Tuning an antibody against ribonuclease VapC

The target is the bacterial ribonuclease VapC: MIGLDTNVLVRYLTQDDAKQAAAAARLVESLTSAEPGFVSHVVLVESAWVLESCYEADAARIATVVETLLRSESIRVERAEVVWRALRRFRDGKGDFSDVLVTELAAEAGCVAVYTFDRGAVKRSGMTLLA

The starting binder is an antibody Fv: VH: QVQLQQSGPGLVKPSGTLSLTCAVSGADSTRAHQSSWVRQSPGRGLEWIGGIILNLLIQYSPSLKSRVTMSVDQPKNQFSLHLTSVTAADTAVYYCARWEIPSAYWGQGTLVTVSS VL: DIQLTQSPSSLSVSVGDRVTITCRASQAIKSNLAWYQQKPGKAPKLLLYAADKLASGVPSRFSGSGSGTDFTLTISSLQPEDFATYYCQHQGSKGFFGGGTKVEIK

Structure prediction before any mutation:
Amino acid sequence: MIGLDTNVLVRYLTQDDAKQAAAAARLVESLTSAEPGFVSHVVLVESAWVLESCYEADAARIATVVETLLRSESIRVERAEVVWRALRRFRDGKGDFSDVLVTELAAEAGCVAVYTFDRGAVKRSGMTLLA
Amino acid sequence: QVQLQQSGPGLVKPSGTLSLTCAVSGADSTRAHQSSWVRQSPGRGLEWIGGIILNLLIQYSPSLKSRVTMSVDQPKNQFSLHLTSVTAADTAVYYCARWEIPSAYWGQGTLVTVSS
Amino acid sequence: DIQLTQSPSSLSVSVGDRVTITCRASQAIKSNLAWYQQKPGKAPKLLLYAADKLASGVPSRFSGSGSGTDFTLTISSLQPEDFATYYCQHQGSKGFFGGGTKVEIK
């Protein structure tokens, strides 16, 4: 099992660098269920942010990318059950994907609240405003 | 062998919608690729309209973004272009293209004329 | 967004001449540039990708160089079939083209 960093995953998903996208495609296409690629929560969050901010991906596209990774037999997503819950909440309009995943991870760790200065995150993701 | 076959009407009325479809045959669906639409007005250069990456990410030319929609029909191996509110300035030869490292494939081109 | 400026816009040349066409990007794009040849009434044909890599079936008289913002297509000895219009394209998320360079018989 090999780890995929954000740069490799983003080059694969965007195909916007002729040499690096070619190398990323060769790597991803070589993965199997016996020899999968690993995608951590950090990589997933960074990738979602890059796609949104640099590639104009809307919420529907980010959700589709996350689901595609979750359903791939050759990709292992770190604690995929947490990510599936975050994806469902994200599709229900519960904030941006990273905020929703933060709250899901905090809940799994037994946190009773997640504090933020972002008023939008309070309303959409269930965080608590720190005024 | 990868082949791109274009279809769609070659005549569109002003203020109407230009609609074209590109059928892809001979491609391995697991290969990394980009699909795009490019146009060329008579006697002018190539203009990138937009692209679809891995059937997932869509990018549009900023100058056309308000009027353009692209979509994929994965089961049929087709991708489509819709351009609304057309004027005579949209008269051009429209090409679909596929970039599948290290190869580029092009459709045959469709002249679309916007005329009353 | 990346803008590509080709120069010259046209060339009058003879068979056997060395032809040089430039493409300048508005900001650095590494080696993410493709070159295309287009003849009248035909779809473009890929010549080079990644700035300097020759596409399959393209004659070795075509070569490319550059990285960052300045790129060059060179035809070492022009052949009769090389009279065409040449375009550069950014190999990025948005595949903008340069304005083209028409290579004509002198």

The site includes a stretch of VapC from Y12 to K19, running from a helix through an acidic loop into another helix, along with A22, E29, Y55, E56 and R61. Antibody residues are always marked heavy or light, and unmarked residues are the target's. Numbering is sequential along each chain, not by an antibody scheme. All structures and outcomes here are computed, and none has been measured experimentally.

1. Problem: Light S93, in CDR-L3, rests against Y55. Does the light S93P variant hold the target as well as the starting design? Solution: No, it is predicted to hold less well. Proline keeps Y55 and adds D16, while heavy L54 loses Q15. Its rigid ring may suit this loop poorly.

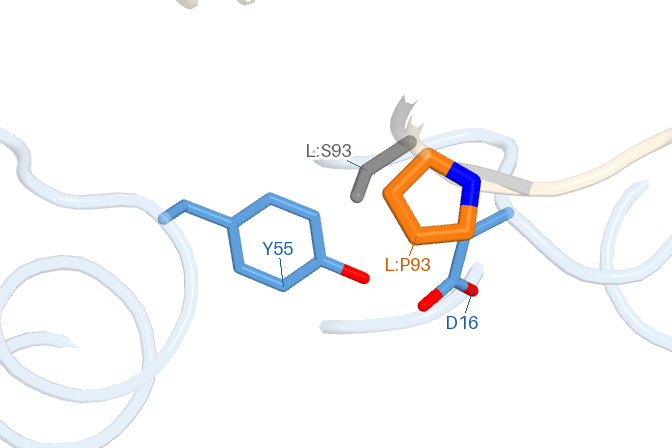
Light S93P near D16 and Y55, with the old side chain gray, the new one orange and target residues blue. Dashes in these pictures mark polar contacts in a single prediction; the text counts only contacts that most of the models share.

2. Problem: Heavy I53, in CDR-H2, lies against T14 and Q15. Does heavy I53V damage binding? Solution: It doesn't; predicted binding improves, making this the best design so far. Valine keeps both contacts, and heavy L57 gains L13, though heavy L54 loses Q15. The smaller side chain may let the loop settle closer.

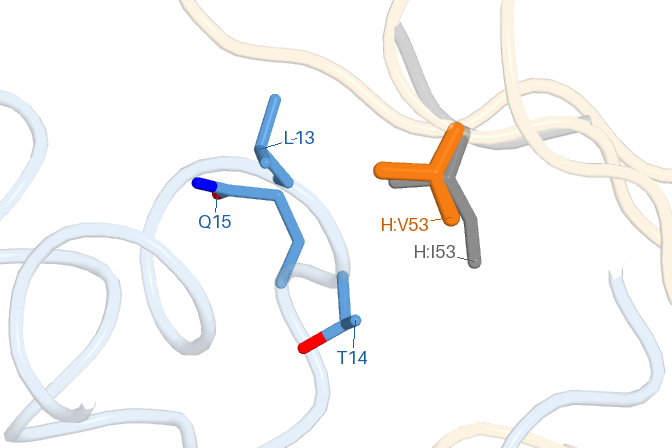
Heavy I53V beside target L13, T14 and Q15.

3. Problem: Light S31, in CDR-L1, only grazes K19. Is binding stronger or weaker with light S31E? Solution: Neither; it is predicted to be about equal, and the mutation is not kept. Glutamate leans on K19 without forming a salt bridge, which may be why the opposite charges bring no benefit.

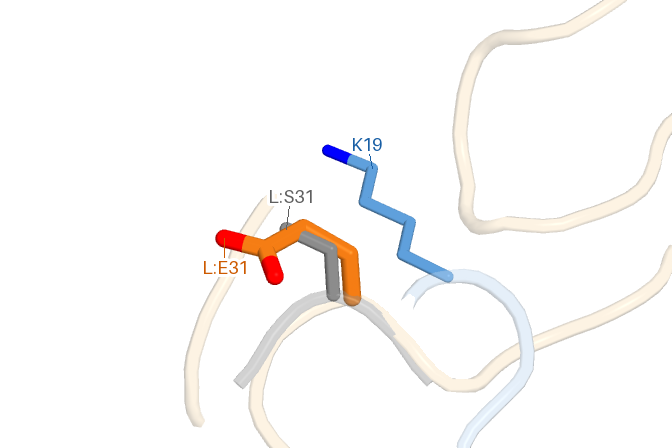
Light S31E beside target K19.

4. Problem: Heavy L57, in CDR-H2, sits against L13 and T14. Is heavy L57S bad news for binding? Solution: Yes, predicted binding suffers badly. The antibody can no longer be placed reliably on the target. Small, polar serine probably cannot replace leucine's hydrophobic contact.

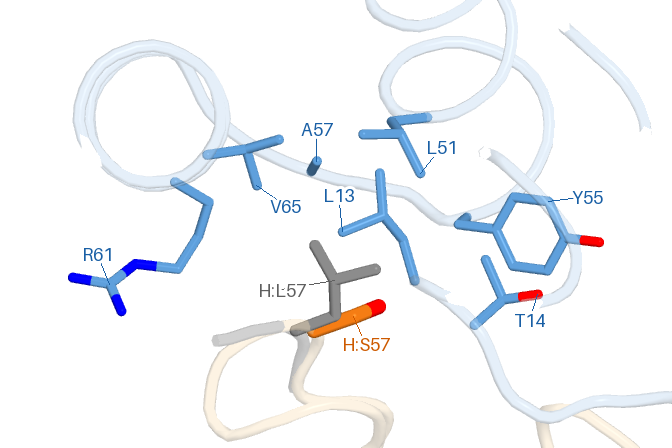
Heavy L57S laid onto the earlier pose, among target L13, T14, L51, Y55, A57, R61 and V65.

5. Problem: In CDR-H1, heavy T30 brushes E29, while heavy Q34 touches Q15 and hydrogen-bonds to its backbone. Heavy L57 contacts L13 and T14. Are heavy T30N, heavy Q34K and heavy L57M together a gain, loss or wash? Solution: A predicted gain, and all three carry forward. Asparagine still brushes E29, lysine keeps the backbone bond, and methionine holds L13 while trading T14 for L51 and R61. Its flexible chain may fit this patch better, but no single mutation can take the credit.

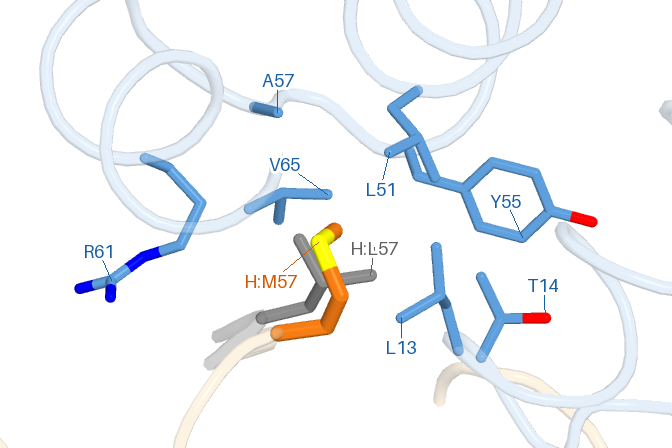
Heavy L57M among target L13, T14, L51, Y55, A57, R61 and V65.

6. Problem: Light K30, in CDR-L1, forms a salt bridge with D17. Does light K30Y enhance binding? Solution: No, it sharply reduces predicted binding. Tyrosine finds no lasting contact, while heavy L56 gains T64 and heavy M57 trades R61 for A57. Losing the charge pair is the likely cost.

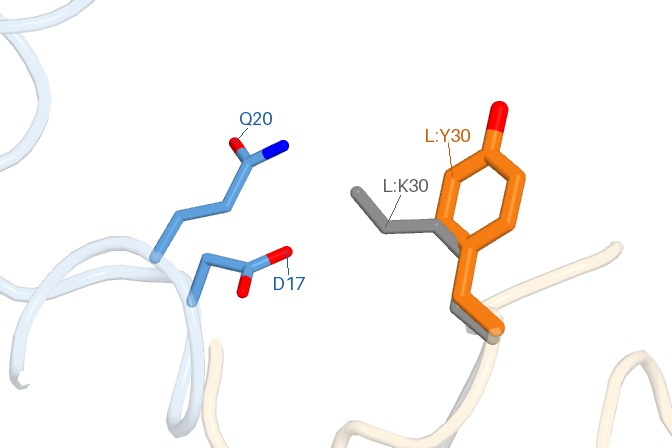
Light K30Y near target D17 and Q20.

7. Problem: Light K53, in CDR-L2, hardly reaches K19. Does the light K53N variant hold on as well as the best design so far? Solution: No, its modelled hold is far weaker. Asparagine is just as marginal at K19. Elsewhere, heavy I101 loses A21, light Q91 loses A18, and light K30 nears the similarly charged R11. The local contact doesn't explain the drop, so the effect may be indirect.

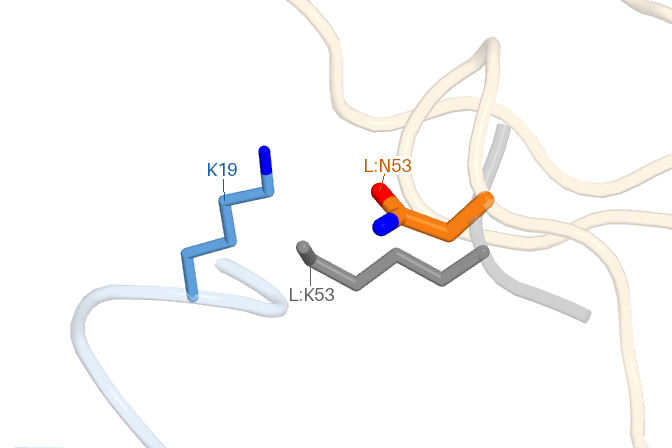
Light K53N beside target K19.

8. Problem: Heavy I58, in CDR-H2, leans on R61, and light K53 skims K19. Light N32, in CDR-L1, hydrogen-bonds to D17 and the A18 backbone. Do heavy I58L, light N32T and light K53F damage binding? Solution: They do; predicted binding suffers greatly. Leucine keeps R61 and phenylalanine meets K19, but threonine touches D17 without either hydrogen bond, and light Q91 loses A18. The missing bonds are a plausible cause, though not an isolated one.

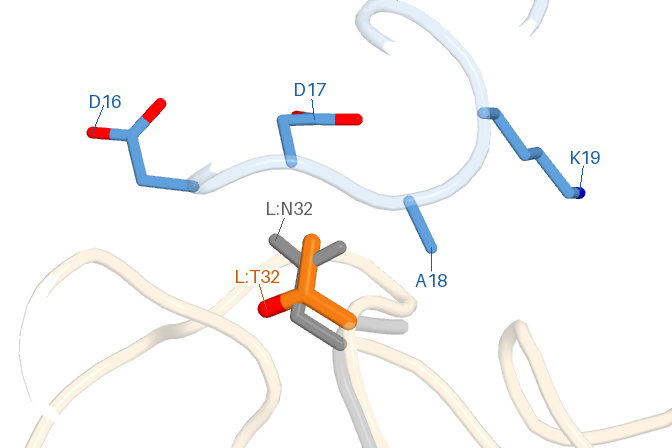
Light N32T beside target D16, D17, A18 and K19.

9. Problem: Heavy K34 bonds to the Q15 backbone, and light S31 grazes K19. Heavy L56, in CDR-H2, touches T68 and bonds through its own backbone to R61. Is binding stronger or weaker with heavy K34R, heavy L56F and light S31N? Solution: Much weaker, by prediction. No dependable arrangement of the complex emerges. The bulkier heavy-chain residues might crowd the interface, but there are no contacts to confirm it.

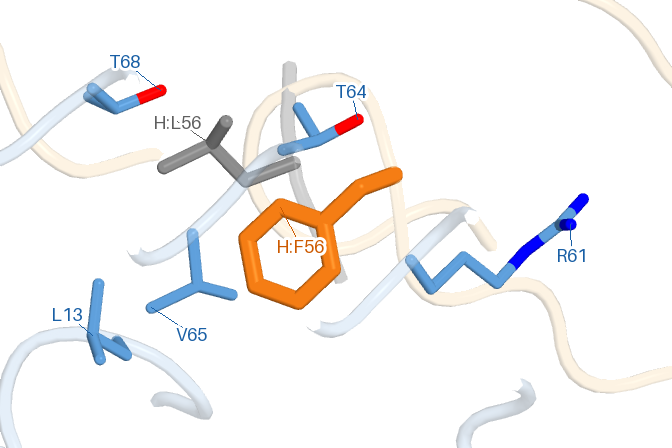
Heavy L56F with target L13, R61, T64, V65 and T68.

10. Problem: Heavy L54, in CDR-H2, nestles against Y12 and L13. Is heavy L54N bad news? Solution: No, good news: predicted binding rises, and this becomes the best design so far. Asparagine stays against Y12 and hydrogen-bonds to its backbone, while heavy A32 gains A25 and heavy M57 gains A57. The amide probably satisfies an exposed backbone group, which leucine's side chain cannot do.

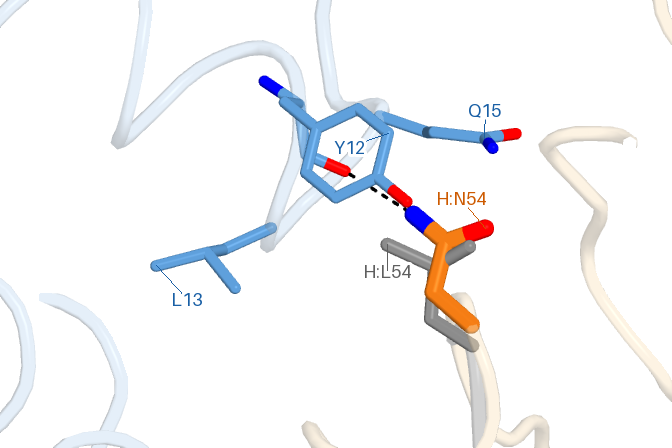
Heavy L54N beside target Y12, L13 and Q15.

11. Problem: Heavy I101, in CDR-H3, covers A21 and A22. Light K30 pairs with D17, and light G92, in CDR-L3, skims Q15 and D16. Are heavy I101P, light K30R and light G92S a gain, loss or wash? Solution: A predicted loss. Serine bonds to D16, and arginine keeps the salt bridge but sits near positive R11. Proline only brushes Q15 and A22, and heavy K34 loses its Q15 bond. Poorer packing and repulsion may both contribute.

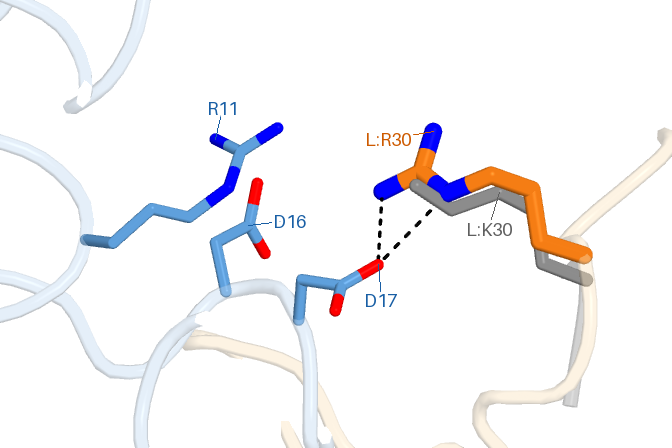
Light K30R near target R11, D16 and D17.

12. Problem: The backbone of heavy H33, in CDR-H1, bonds to Q15. Heavy N54 bonds to the Y12 backbone, and light K53 grazes K19. Do heavy H33N, heavy N54S and light K53R enhance binding? Solution: No, computed binding falls steeply. The Q15 bond survives, but serine bonds to the L13 backbone instead, and arginine meets K19 close to positive R26. The antibody shifts, and heavy A32 loses A25 and E29. The switched bond or the repulsion could be responsible.

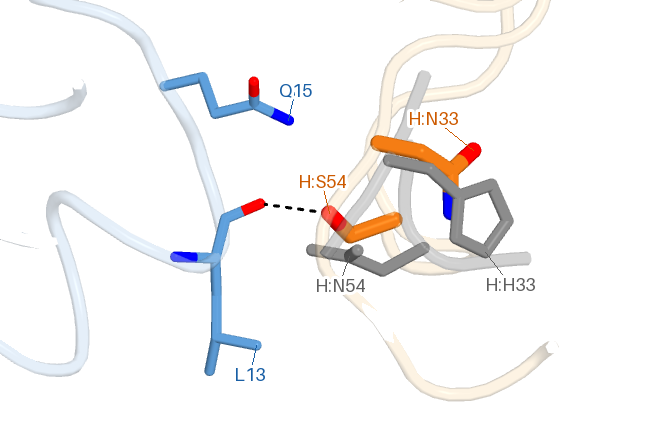
Heavy N54S and heavy H33N near target L13 and Q15, with the old binder laid onto the new pose.

13. Problem: Heavy V53 contacts L13, T14 and Q15, light S31 skims K19, and light S93 rests on Y55. Does a variant with heavy V53F, light S31E and light S93A hold on as well? Solution: No, it is predicted to hold far less well. Both light-chain contacts persist and heavy N54 gains a bond to Q15, but phenylalanine keeps only T14. Since light S31E alone was neutral earlier, the oversized ring is a reasonable suspect, though light S93A may contribute.

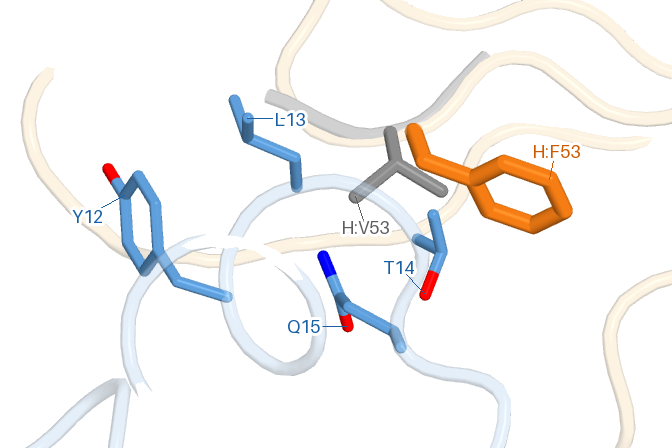
Heavy V53F beside target Y12, L13, T14 and Q15.

14. Problem: Heavy N54 engages Y12, heavy L56 meets R61 and T68, and light Q91, in CDR-L3, lies against A18. Do heavy N54Y, heavy L56S and light Q91L damage binding? Solution: They do, severely, in the prediction. The antibody docks differently, with tyrosine against E46 and W49, serine just reaching N7 and leucine just reaching S53. Together these mutations seem incompatible with the original fit.

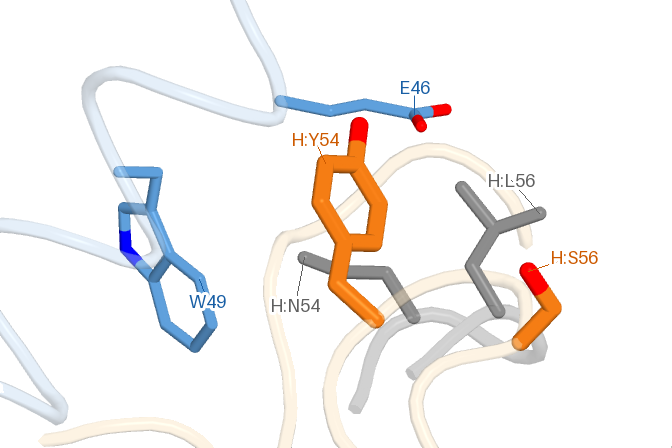
Heavy L56S and heavy N54Y with target E46 and W49, the old binder laid onto the new pose.

15. Problem: Heavy V53 spans L13 to Q15, heavy I101 covers A21 and A22, and light K30 pairs with D17. Is binding stronger or weaker with heavy V53F, heavy I101T and light K30D? Solution: Predicted binding is far weaker. Phenylalanine again keeps only T14, threonine keeps only A22, and aspartate faces the equally negative D17. Heavy H33 also loses its Q15 bond. Repulsion and lost packing probably add up.

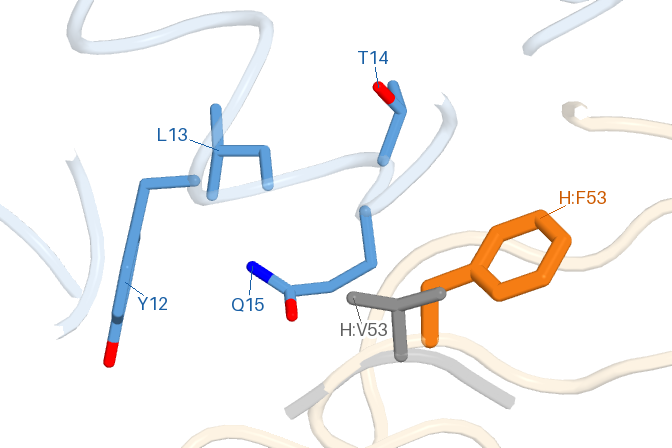
Heavy V53F among target Y12, L13, T14 and Q15.

16. Problem: Heavy R31, in CDR-H1, forms a salt bridge with E29. Is heavy R31G bad news? Solution: Yes, modelled binding suffers. Glycine scarcely reaches E29, heavy A32 loses A25, and heavy K34 no longer packs against Q15. A new bond from heavy N54 to Q15 apparently cannot make up for the missing charge pair.

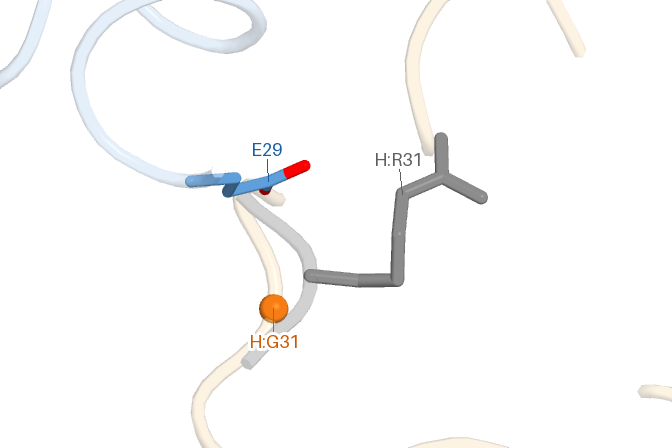
Heavy R31G beside target E29.

17. Problem: Light G92 makes only glancing contact with Q15 and D16. Is light G92R a gain, loss or wash? Solution: A predicted loss. Arginine forms a salt bridge with D16 and bonds to its backbone, but heavy H33 and heavy K34 lose their Q15 bonds, and heavy I101 loses A21. Making room for it probably disturbs more valuable heavy-chain contacts.

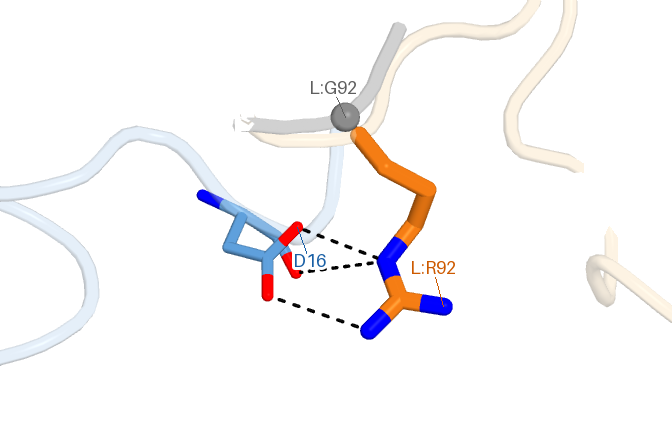
Light G92R beside target D16.

The best design overall is variant 10, carrying heavy T30N, heavy Q34K, heavy I53V, heavy L54N and heavy L57M: VH: QVQLQQSGPGLVKPSGTLSLTCAVSGADSNRAHKSSWVRQSPGRGLEWIGGIVNNLMIQYSPSLKSRVTMSVDQPKNQFSLHLTSVTAADTAVYYCARWEIPSAYWGQGTLVTVSS VL: DIQLTQSPSSLSVSVGDRVTITCRASQAIKSNLAWYQQKPGKAPKLLLYAADKLASGVPSRFSGSGSGTDFTLTISSLQPEDFATYYCQHQGSKGFFGGGTKVEIK

Its interface is modelled with confidence, and it is predicted to bind far better than the starting antibody.

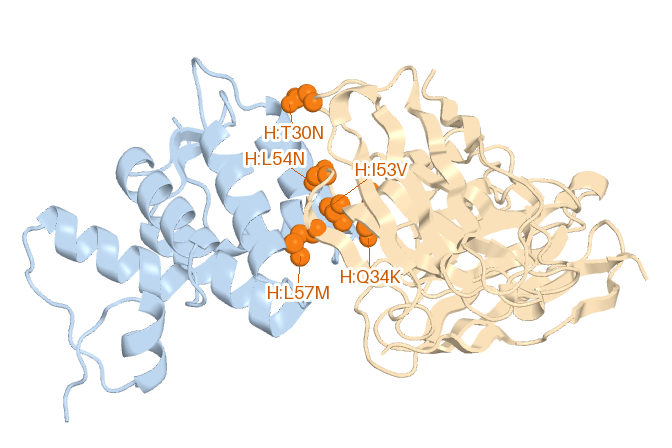
The final complex, with the target pale blue, the binder pale orange and side chains that differ from the start as orange spheres.

So what does VapC want from a binder? The predictions favor a closely fitted CDR-H2: compact valine at heavy 53 against L13 to Q15, asparagine at heavy 54 to bond with the Y12 backbone, and a long hydrophobic side chain at heavy 57, where methionine reaches L13, L51, A57 and R61.

Around that core, they favor positive charges facing the target's acids, with heavy R31 at E29 and light K30 at D17. Heavy K65 and light K94 also pair with E56, though neither is varied here. The best design also retains hydrogen bonds from heavy H33 and heavy K34 to Q15 and from light N32 to D17 and A18, plus the hydrophobic contact of heavy I101 with A21 and A22.

The predictions disfavor serine at heavy 57, proline at light 93, asparagine in place of light K53, and removing the salt bridge to D17 or E29. Aromatic rings at heavy 53, 54 and 56 look risky too, although they appear only alongside other mutations. Light 92 seems best left as glycine: an attractive new contact is worth little if it unsettles those already in place.